# Fitting a nanobody to a NIPSNAP domain

The chemical problem at this site is that greasy and polar groups sit side by side. Aromatic side chains offer surface to bury, but acids, amides and backbone groups among them need either water or a hydrogen-bonding partner. The target is a NIPSNAP domain-containing protein from an Acidimicrobiia bacterium, possibly just one domain of it.

Target sequence: MQYIMRYALKDGVASDFRDWVQKNGQEMGDHAADGWSYLGTYFTVMGFGTFEVETRWEVENYSTFEAGFGDDTFQRLFGEWNDFINPNLPGETYLMKSAGDVAIME

Starting nanobody (VHH): QVQLVESGGGLVQAGGSLRLSCAASGSISSIFEMGWYRQAPGKERELVAAIKIGDGNTYYADSVKGRFTISRDNAKNTVYLQMNSLKPEDTAVYYCAAKLFFSVVDYWGQGTQVTVSS

A model of the two together, with the target as the first chain:
């Protein structure tokens, strides 16, 4: 399953955020909860709407991931990532299953 | 879900002190930061102070630095704002907020009124 976060950045931080993601995104992902894999962070090149950034995660199952939140590196990097987000423009999250992974009863 | 309950607001004379409390309940292990925001009439809500749950690092707005202290009681999942040397400019509704891992939406308390008379 994919967990998808869509959000807006603070004004004037897009370059700094891109550089931060290039440097730290994979490391943050490597320290995330078991069963969660960082797939990447994507900027809107062409589109309509408020959100300019999307972050995607692969999630193996719906087990609790709270034990993974104790990792010092993940806490620090997730906090740094969060500091780029515009707090006045609430983001959106989605949990999605691939159409090929859905069992359809006939 | 996280519930946040503020207390400790009230009326105080300039130069006085107040201590605000914010108790968190629910999915509290998902919280990575707690903080205090304030909103005066006709103004935007502004961050006053914050504390990172993992390492205890703190942040203060320039307008309150040296006068306000944020602290945390891990055993009670409670964050405090000690407000000293209060000024009429500090008059606002103070909100407790929590930021959660893997969330782009913050959780907010209902707010507590702080009024500083001249």
């Amino acid at each position: 399953m994919q967990y998808i976060m869509r959000y807006a950045l603070k004004d004037g931080v897009a370059s700094d955020f891109r550089d931060w993601v290039q440097k730290n995104g994979q490391e943050m992902g490597d320290h995330a909860a078991d069963g969660w894999s960082y797939l990447g962070t994507y900027f809107t090149v062409m589109g309509f709407g408020t959100f300019e950034v999307e972050t995607r995660w692969e999630v193996e199952n719906y087990s609790t991931f709270e034990a993974g939140f104790g990792d010092d590196t993940f806490q620090r990097l997730f906090g740094e990532w969060n500091d780029f987000i515009n707090p006045n423009l609430p983001g959106e999250t989605y949990l999605m299953k691939s159409a090929g992974d859905v069992a359809i009863m006939e | 879900q996280v519930q946040l309950v503020e207390s400790g607001g009230g009326l105080v004379q300039a130069g006085g002190s107040l201590r605000l409390s914010c108790a968190a309940s629910g999915s509290i292990s998902s919280i990575f930061e707690m903080g205090w925001y304030r909103q005066a009439p006709g103004k935007e809500r502004e961050l006053v102070a914050a504390i990172k749950i993992g390492d205890g690092n703190t942040y203060y707005a320039d307008s309150v630095k040296g006068r306000f202290t944020i602290s945390r009681d891990n055993a009670k999942n409670t964050v405090y704002l000690q407000m000293n040397s209060l000024k009429p400019e500090d008059t606002a509704v103070y909100y407790c907020a929590a930021k959660l891992f893997f969330s782009v939406v913050d959780y907010w308390g209902q707010g507590t009124q702080v009024t500083v008379s001249s």

All structures and binding effects here are computed, not measured, and may be mistaken. Numbering runs sequentially along each chain, with no antibody scheme.

Initially, the binder's CDR3 sets F101 and F102 against target aromatics and V104 against strand and loop residues, while K99 hydrogen-bonds to target N82. In CDR1, F32 rests on target F78 and N82, and in CDR2, K52 pairs with target D83. Each design is made from the best so far, the baseline, and compared with it.

## 1. S30H/F101W

S30H/F101W is predicted to bind more tightly than the baseline. In CDR1, S30 only grazes target F69, whereas histidine lies against target E66 and hydrogen-bonds to its backbone. In CDR3, W101 keeps the phenylalanine's partners, target F69, F74, Q75 and F78, plausibly covering them with a broader ring. Binder Y37 also picks up target P87, and binder F102 reaches target M5. Neither substitution can be credited alone, and both carry forward.

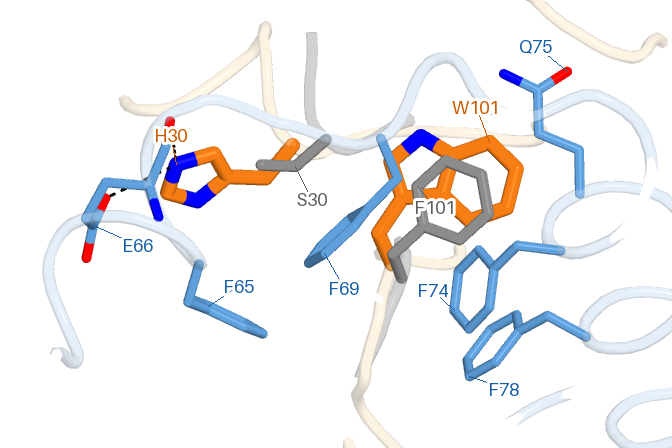
S30H/F101W near target E66, F69, F74 and F78, with old side chains gray, new ones orange and target residues blue. Dashes in these pictures mark polar contacts in a single prediction; the text goes by what most predictions agree on, which may be fewer bonds.

## 2. F32I/K99L

The F32I/K99L variant is predicted to lose a great deal of affinity. It cannot be placed reliably on the target, so only the old contacts are informative. Binder F32 lies against target F78 and N82, and K99 hydrogen-bonds to that same asparagine. Isoleucine has no flat ring and leucine has no side-chain donor, so either could be responsible. The baseline stays.

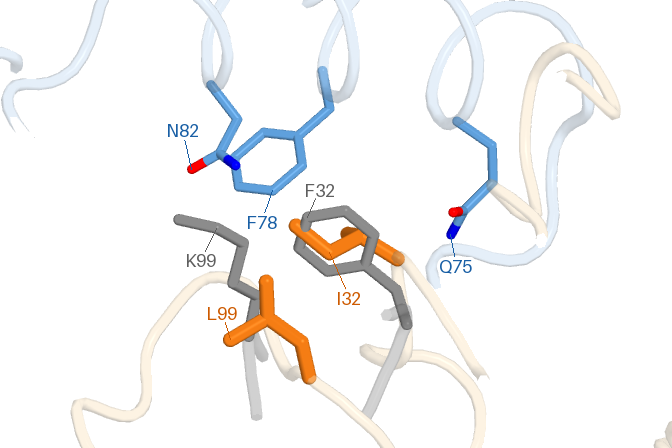
F32I/K99L beside target Q75, F78 and N82.

## 3. S103Y/V104I

For S103Y/V104I, computed affinity is much worse, and no dependable complex emerges. Both positions are in CDR3. Binder S103 sits lightly among target Y3, M5, F78, W81, N82 and T93. V104 nestles against target M5, Y7, W81 and G91, with a backbone-to-backbone hydrogen bond to G91. Enlarging both residues may overfill this space, and the pair is dropped.

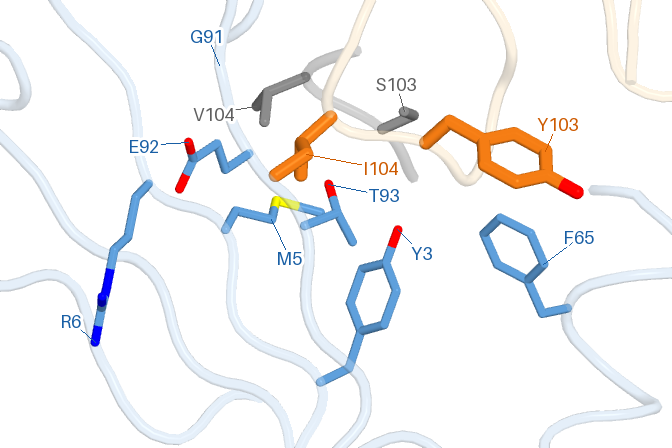
S103Y/V104I overlaid on the baseline pose, near target Y3, M5, G91 and T93.

## 4. F102E

With F102E, the binder is expected to grip the target far less well. The original phenylalanine is surrounded by target M5, A32, W36, W57, F69 and F74, and its backbone hydrogen-bonds to target Y3. The variant's position is uncertain, but putting a carboxylate in such a nonpolar pocket would cost it its water with little in return. F102 stays for the next design.

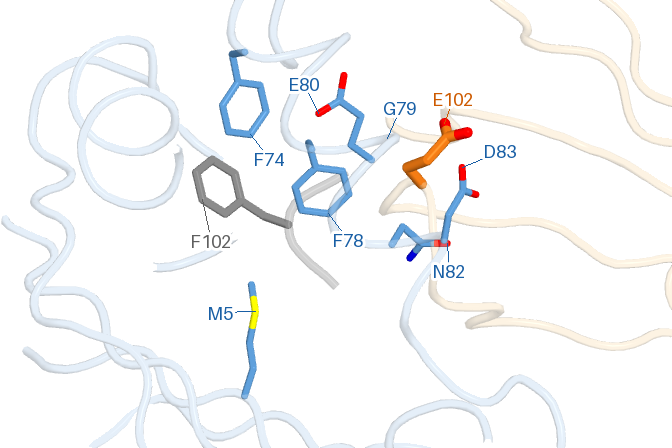
F102E overlaid on the baseline pose, with target M5, F74, F78 and N82.

## 5. S103L/V104I

When S103L/V104I is introduced, predicted binding is greatly weakened, again with no trustworthy pose. Leucine is smaller than tyrosine but still much bulkier than the serine beside target M5 and W81. Crowding at binder position 103 would fit both results. So would a problem with V104I, which the two designs share, so the cause stays open and neither substitution is kept.

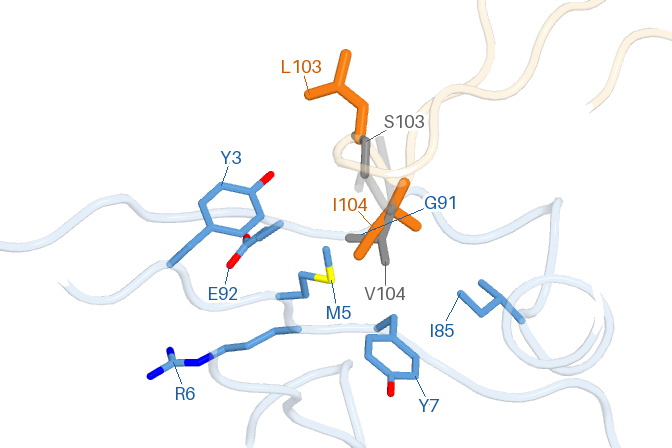
S103L/V104I near target Y3, M5, Y7 and G91.

## 6. F102M

F102M is expected to bind much more tightly than the baseline. Methionine keeps the backbone hydrogen bond to target Y3 and the packing against M5, W36, W57, F69 and F74, while trading target A32 for F78. Binder H30 also gains a hydrogen bond to the backbone of target A67.

Unlike glutamate, methionine is nonpolar, and unlike phenylalanine, it can bend along its length. My inference is that it follows the pocket's shape better than a rigid ring does. This design becomes the baseline.

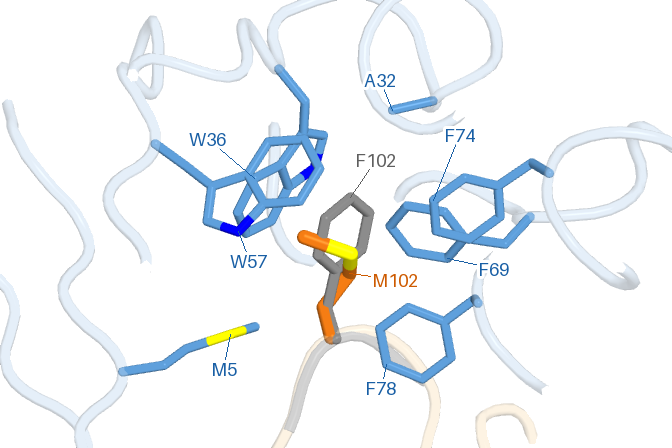
F102M among target M5, A32, W36, W57, F69, F74 and F78.

## 7. F32M/L100E

The F32M/L100E variant loses much of its modelled affinity. Binder M32 still meets target F78 but gives up the ring's contact with N82. In CDR3, E100 skims F78 just as leucine does, bringing a charge with no evident partner. Farther off, the binder framework loses Y37's packing on target P87 and R45's backbone hydrogen bond to target N88. That suggests a wider shift, which either substitution could cause. Both are discarded.

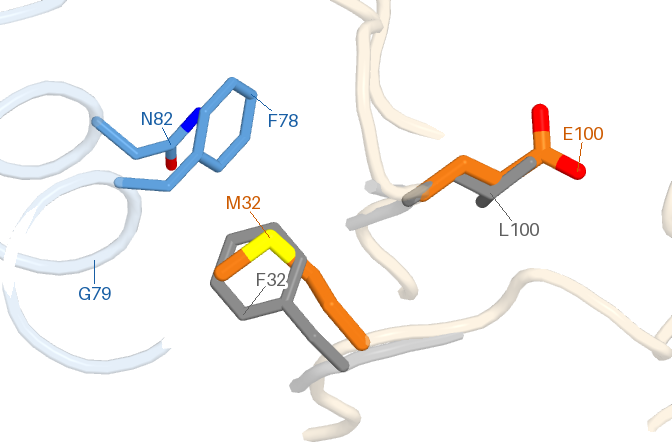
F32M/L100E beside target F78, G79 and N82.

## 8. I28T

Predicted affinity is about the same with I28T. Neither isoleucine nor threonine at this CDR1 position makes a lasting contact with the target, which is consistent with the change in polarity mattering little. The baseline keeps I28.

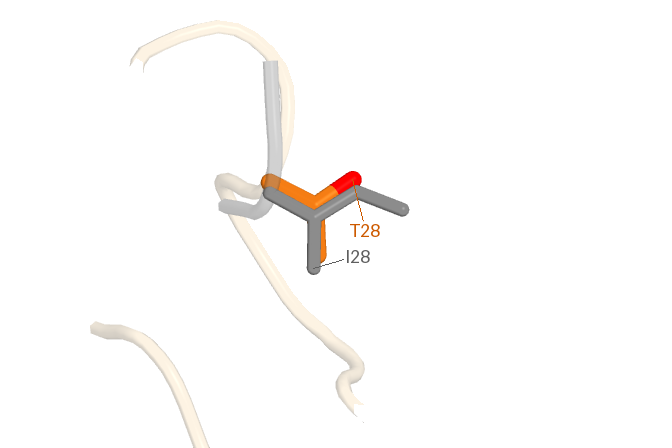
I28T, with no target residue close enough to draw.

## 9. V105L

With V105L, the modelled grip is far worse. In CDR3, V105 brushes target G91, E92 and T93, while leucine brushes P90 and G91. The more telling change is next door, where binder V104 gains packing on target E92 but loses its backbone hydrogen bond to G91. Valine's beta-branching favors an extended backbone, so leucine may disturb the alignment that bond needs. V105 stays.

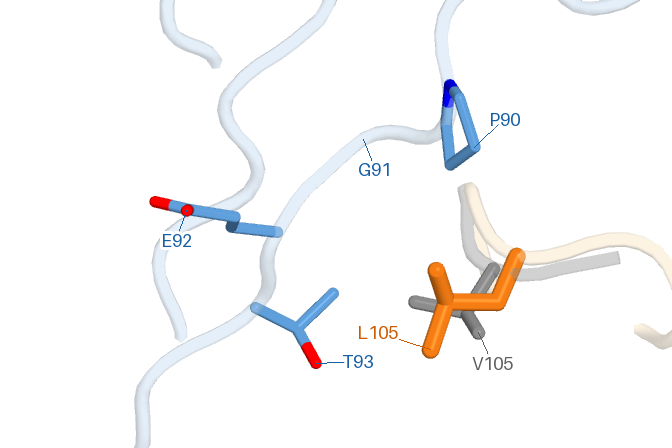
V105L alongside target P90, G91, E92 and T93.

## 10. F32I/S103T

Introducing F32I/S103T sharply weakens predicted binding and leaves the binder without a well-defined placement. Isoleucine again removes the ring from target F78 and N82, while threonine adds a methyl group where serine sits close to target M5, W81 and N82. Both positions have appeared in other pairs that fared poorly, so this does not establish that an extra methyl is too much. Neither change carries forward.

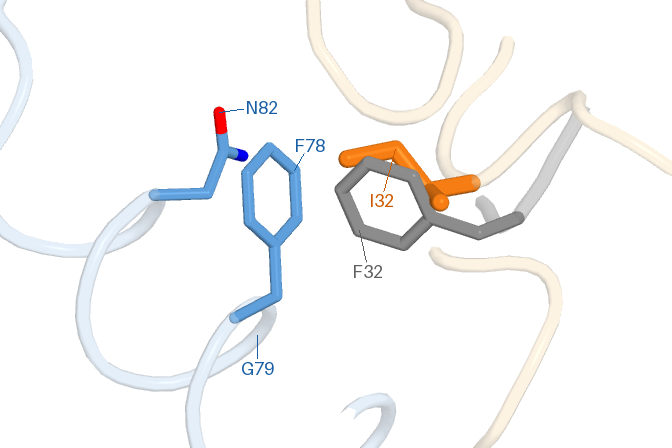
F32I beside target F78, G79 and N82.

## 11. F32Y/K99E

F32Y/K99E is predicted to be far looser than the baseline, and its bound arrangement is unresolved. Tyrosine preserves the ring at binder position 32 but adds a hydroxyl that needs room and a partner. Glutamate replaces the lysine donor to target N82 and puts negative charge near a helix that also carries D83. Either change could hurt, and the baseline is unchanged.

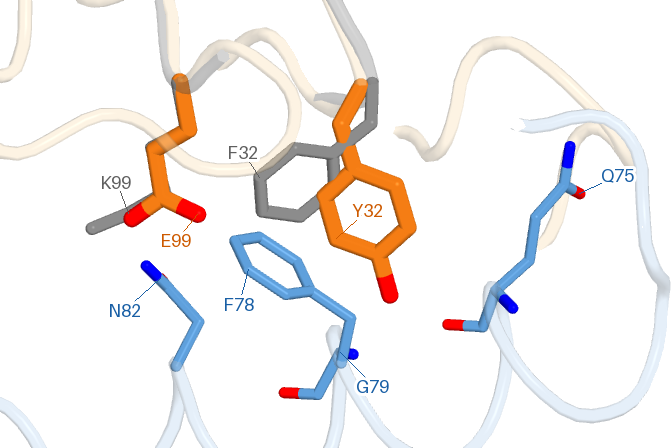
F32Y/K99E overlaid on the baseline pose, near target Q75, F78, G79 and N82.

## 12. F32L

The F32L variant is expected to lose affinity heavily, with no convincing complex to inspect. Here position 32 changes alone, and a nonpolar replacement evidently is not enough. The phenyl ring's size and flat face probably suit target F78 and N82. That reading also fits the isoleucine and methionine designs, while the tyrosine result could reflect its hydroxyl or the accompanying K99E. F32 is retained.

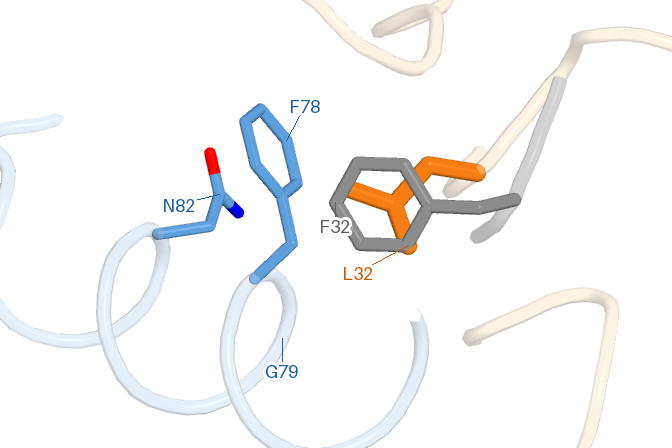
F32L beside target F78, G79 and N82.

## 13. L100S/S103P

For L100S/S103P, computed affinity falls steeply and the docking is unreliable. Binder L100 has only a glancing contact with target F78, though it may help support CDR3. Proline at 103 removes a backbone NH and restricts the chain between M102 and V104, which both hydrogen-bond to the target through their backbones. A distorted loop is plausible but unproven, and the pair is set aside.

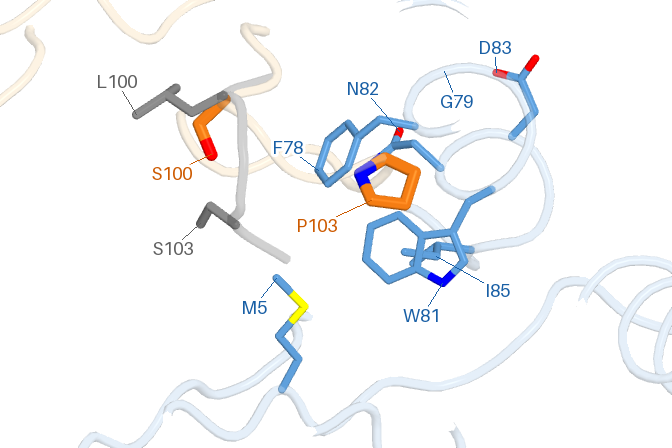
L100S/S103P overlaid on the baseline pose, near target M5, F78, W81 and N82.

## 14. F32Y/V104R

With F32Y/V104R, the binder is predicted to hold on far more weakly, and no credible pose is found. Arginine puts a long, charged side chain where valine fits against target M5, Y7 and W81, which looks like a poor match. However, F32Y also alters the ring facing target F78, so the effects cannot be separated. The baseline stands.

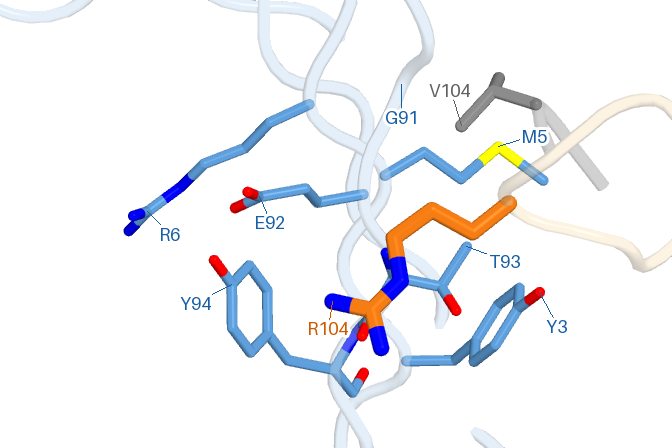
V104R overlaid on the baseline pose, near target Y3, M5, G91 and E92.

## 15. K52R/D106I

When K52R/D106I is introduced, predicted binding improves. By this stage binder K52 makes only faint contact with target G79 and D83, whereas arginine packs against G79 and forms a salt bridge with D83. At the end of CDR3, D106 has no steady partner, while isoleucine finds the nonpolar ring of target P90.

Elsewhere, binder F32 gains target G79, L47 meets target P87, and Y37 hydrogen-bonds to the P87 backbone. Binder R45 loses its bond to target N88, and M102 loses target F78. Either substitution could supply the net gain, and both enter the baseline.

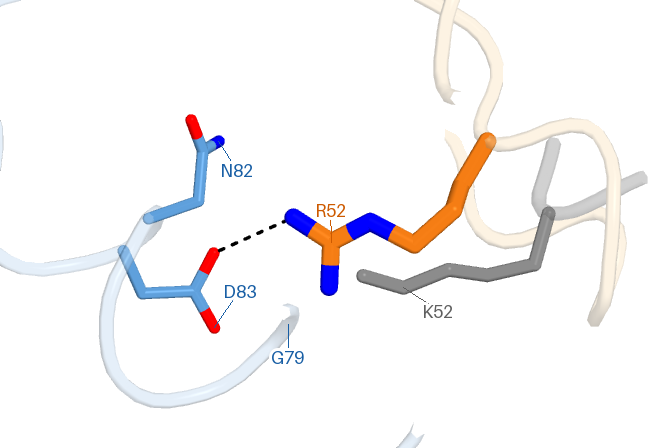
K52R near target G79, N82 and D83.

## 16. M102H

M102H is expected to bind much more loosely than the baseline. Histidine keeps the backbone bond to target Y3, still touches W36 and F69, and adds F65, but it loses M5, W57 and F74. Binder H30 switches from the backbone of target A67 to that of E66, while the binder's Y37 contact with P87 and K99 bond to N82 disappear. A rigid, polar ring seems ill suited to this pocket, in line with the glutamate, phenylalanine and methionine results. M102 stays.

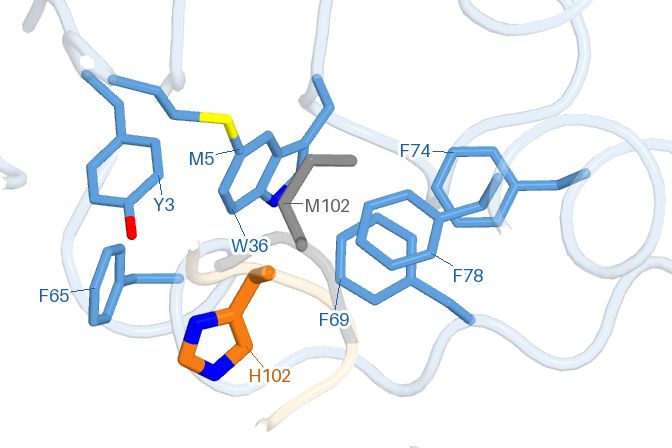
M102H among target Y3, M5, W36, F65, F69 and F74.

## What this target wants from a binder

The best design is number 15, carrying S30H/K52R/F101W/F102M/D106I. It has a confidently modelled interface and is predicted to bind far better than the starting nanobody.

Final sequence: QVQLVESGGGLVQAGGSLRLSCAASGSISHIFEMGWYRQAPGKERELVAAIRIGDGNTYYADSVKGRFTISRDNAKNTVYLQMNSLKPEDTAVYYCAAKLWMSVVIYWGQGTQVTVSS

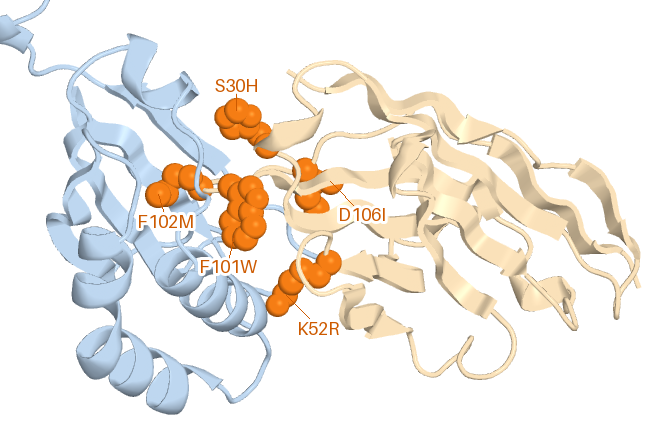
The whole final complex, with the target pale blue, the binder pale orange and side chains that differ from the start as orange spheres.

The predictions favor a nonpolar CDR3 held in place by backbone hydrogen bonds. Binder position 102 does best with flexible methionine in the pocket lined by target M5, W36, W57, F69 and F74. Beside it, an aromatic at 101 covers target F69, F74, Q75 and F78. Compact valines at 104 and 105 go with an intact backbone bond to target G91. Outside CDR3, phenylalanine at 32 is favored against target F78 and N82.

Around that core, the best model uses H30 to bond to the target backbone, K99 to bond to N82, R52 to pair with D83 and I106 to cover P90, with framework Y37 and L47 on P87. These residues, like W101, were never tested singly, so their individual contributions are uncertain.

The clearest things to avoid, going by the predictions, are glutamate or histidine at 102 and leucine at 32 or 105. Replacing K99, L100, S103 or V104 also looks risky, though that evidence comes only from paired substitutions. A light contact, as at V105, does not mean there is room for a bigger side chain.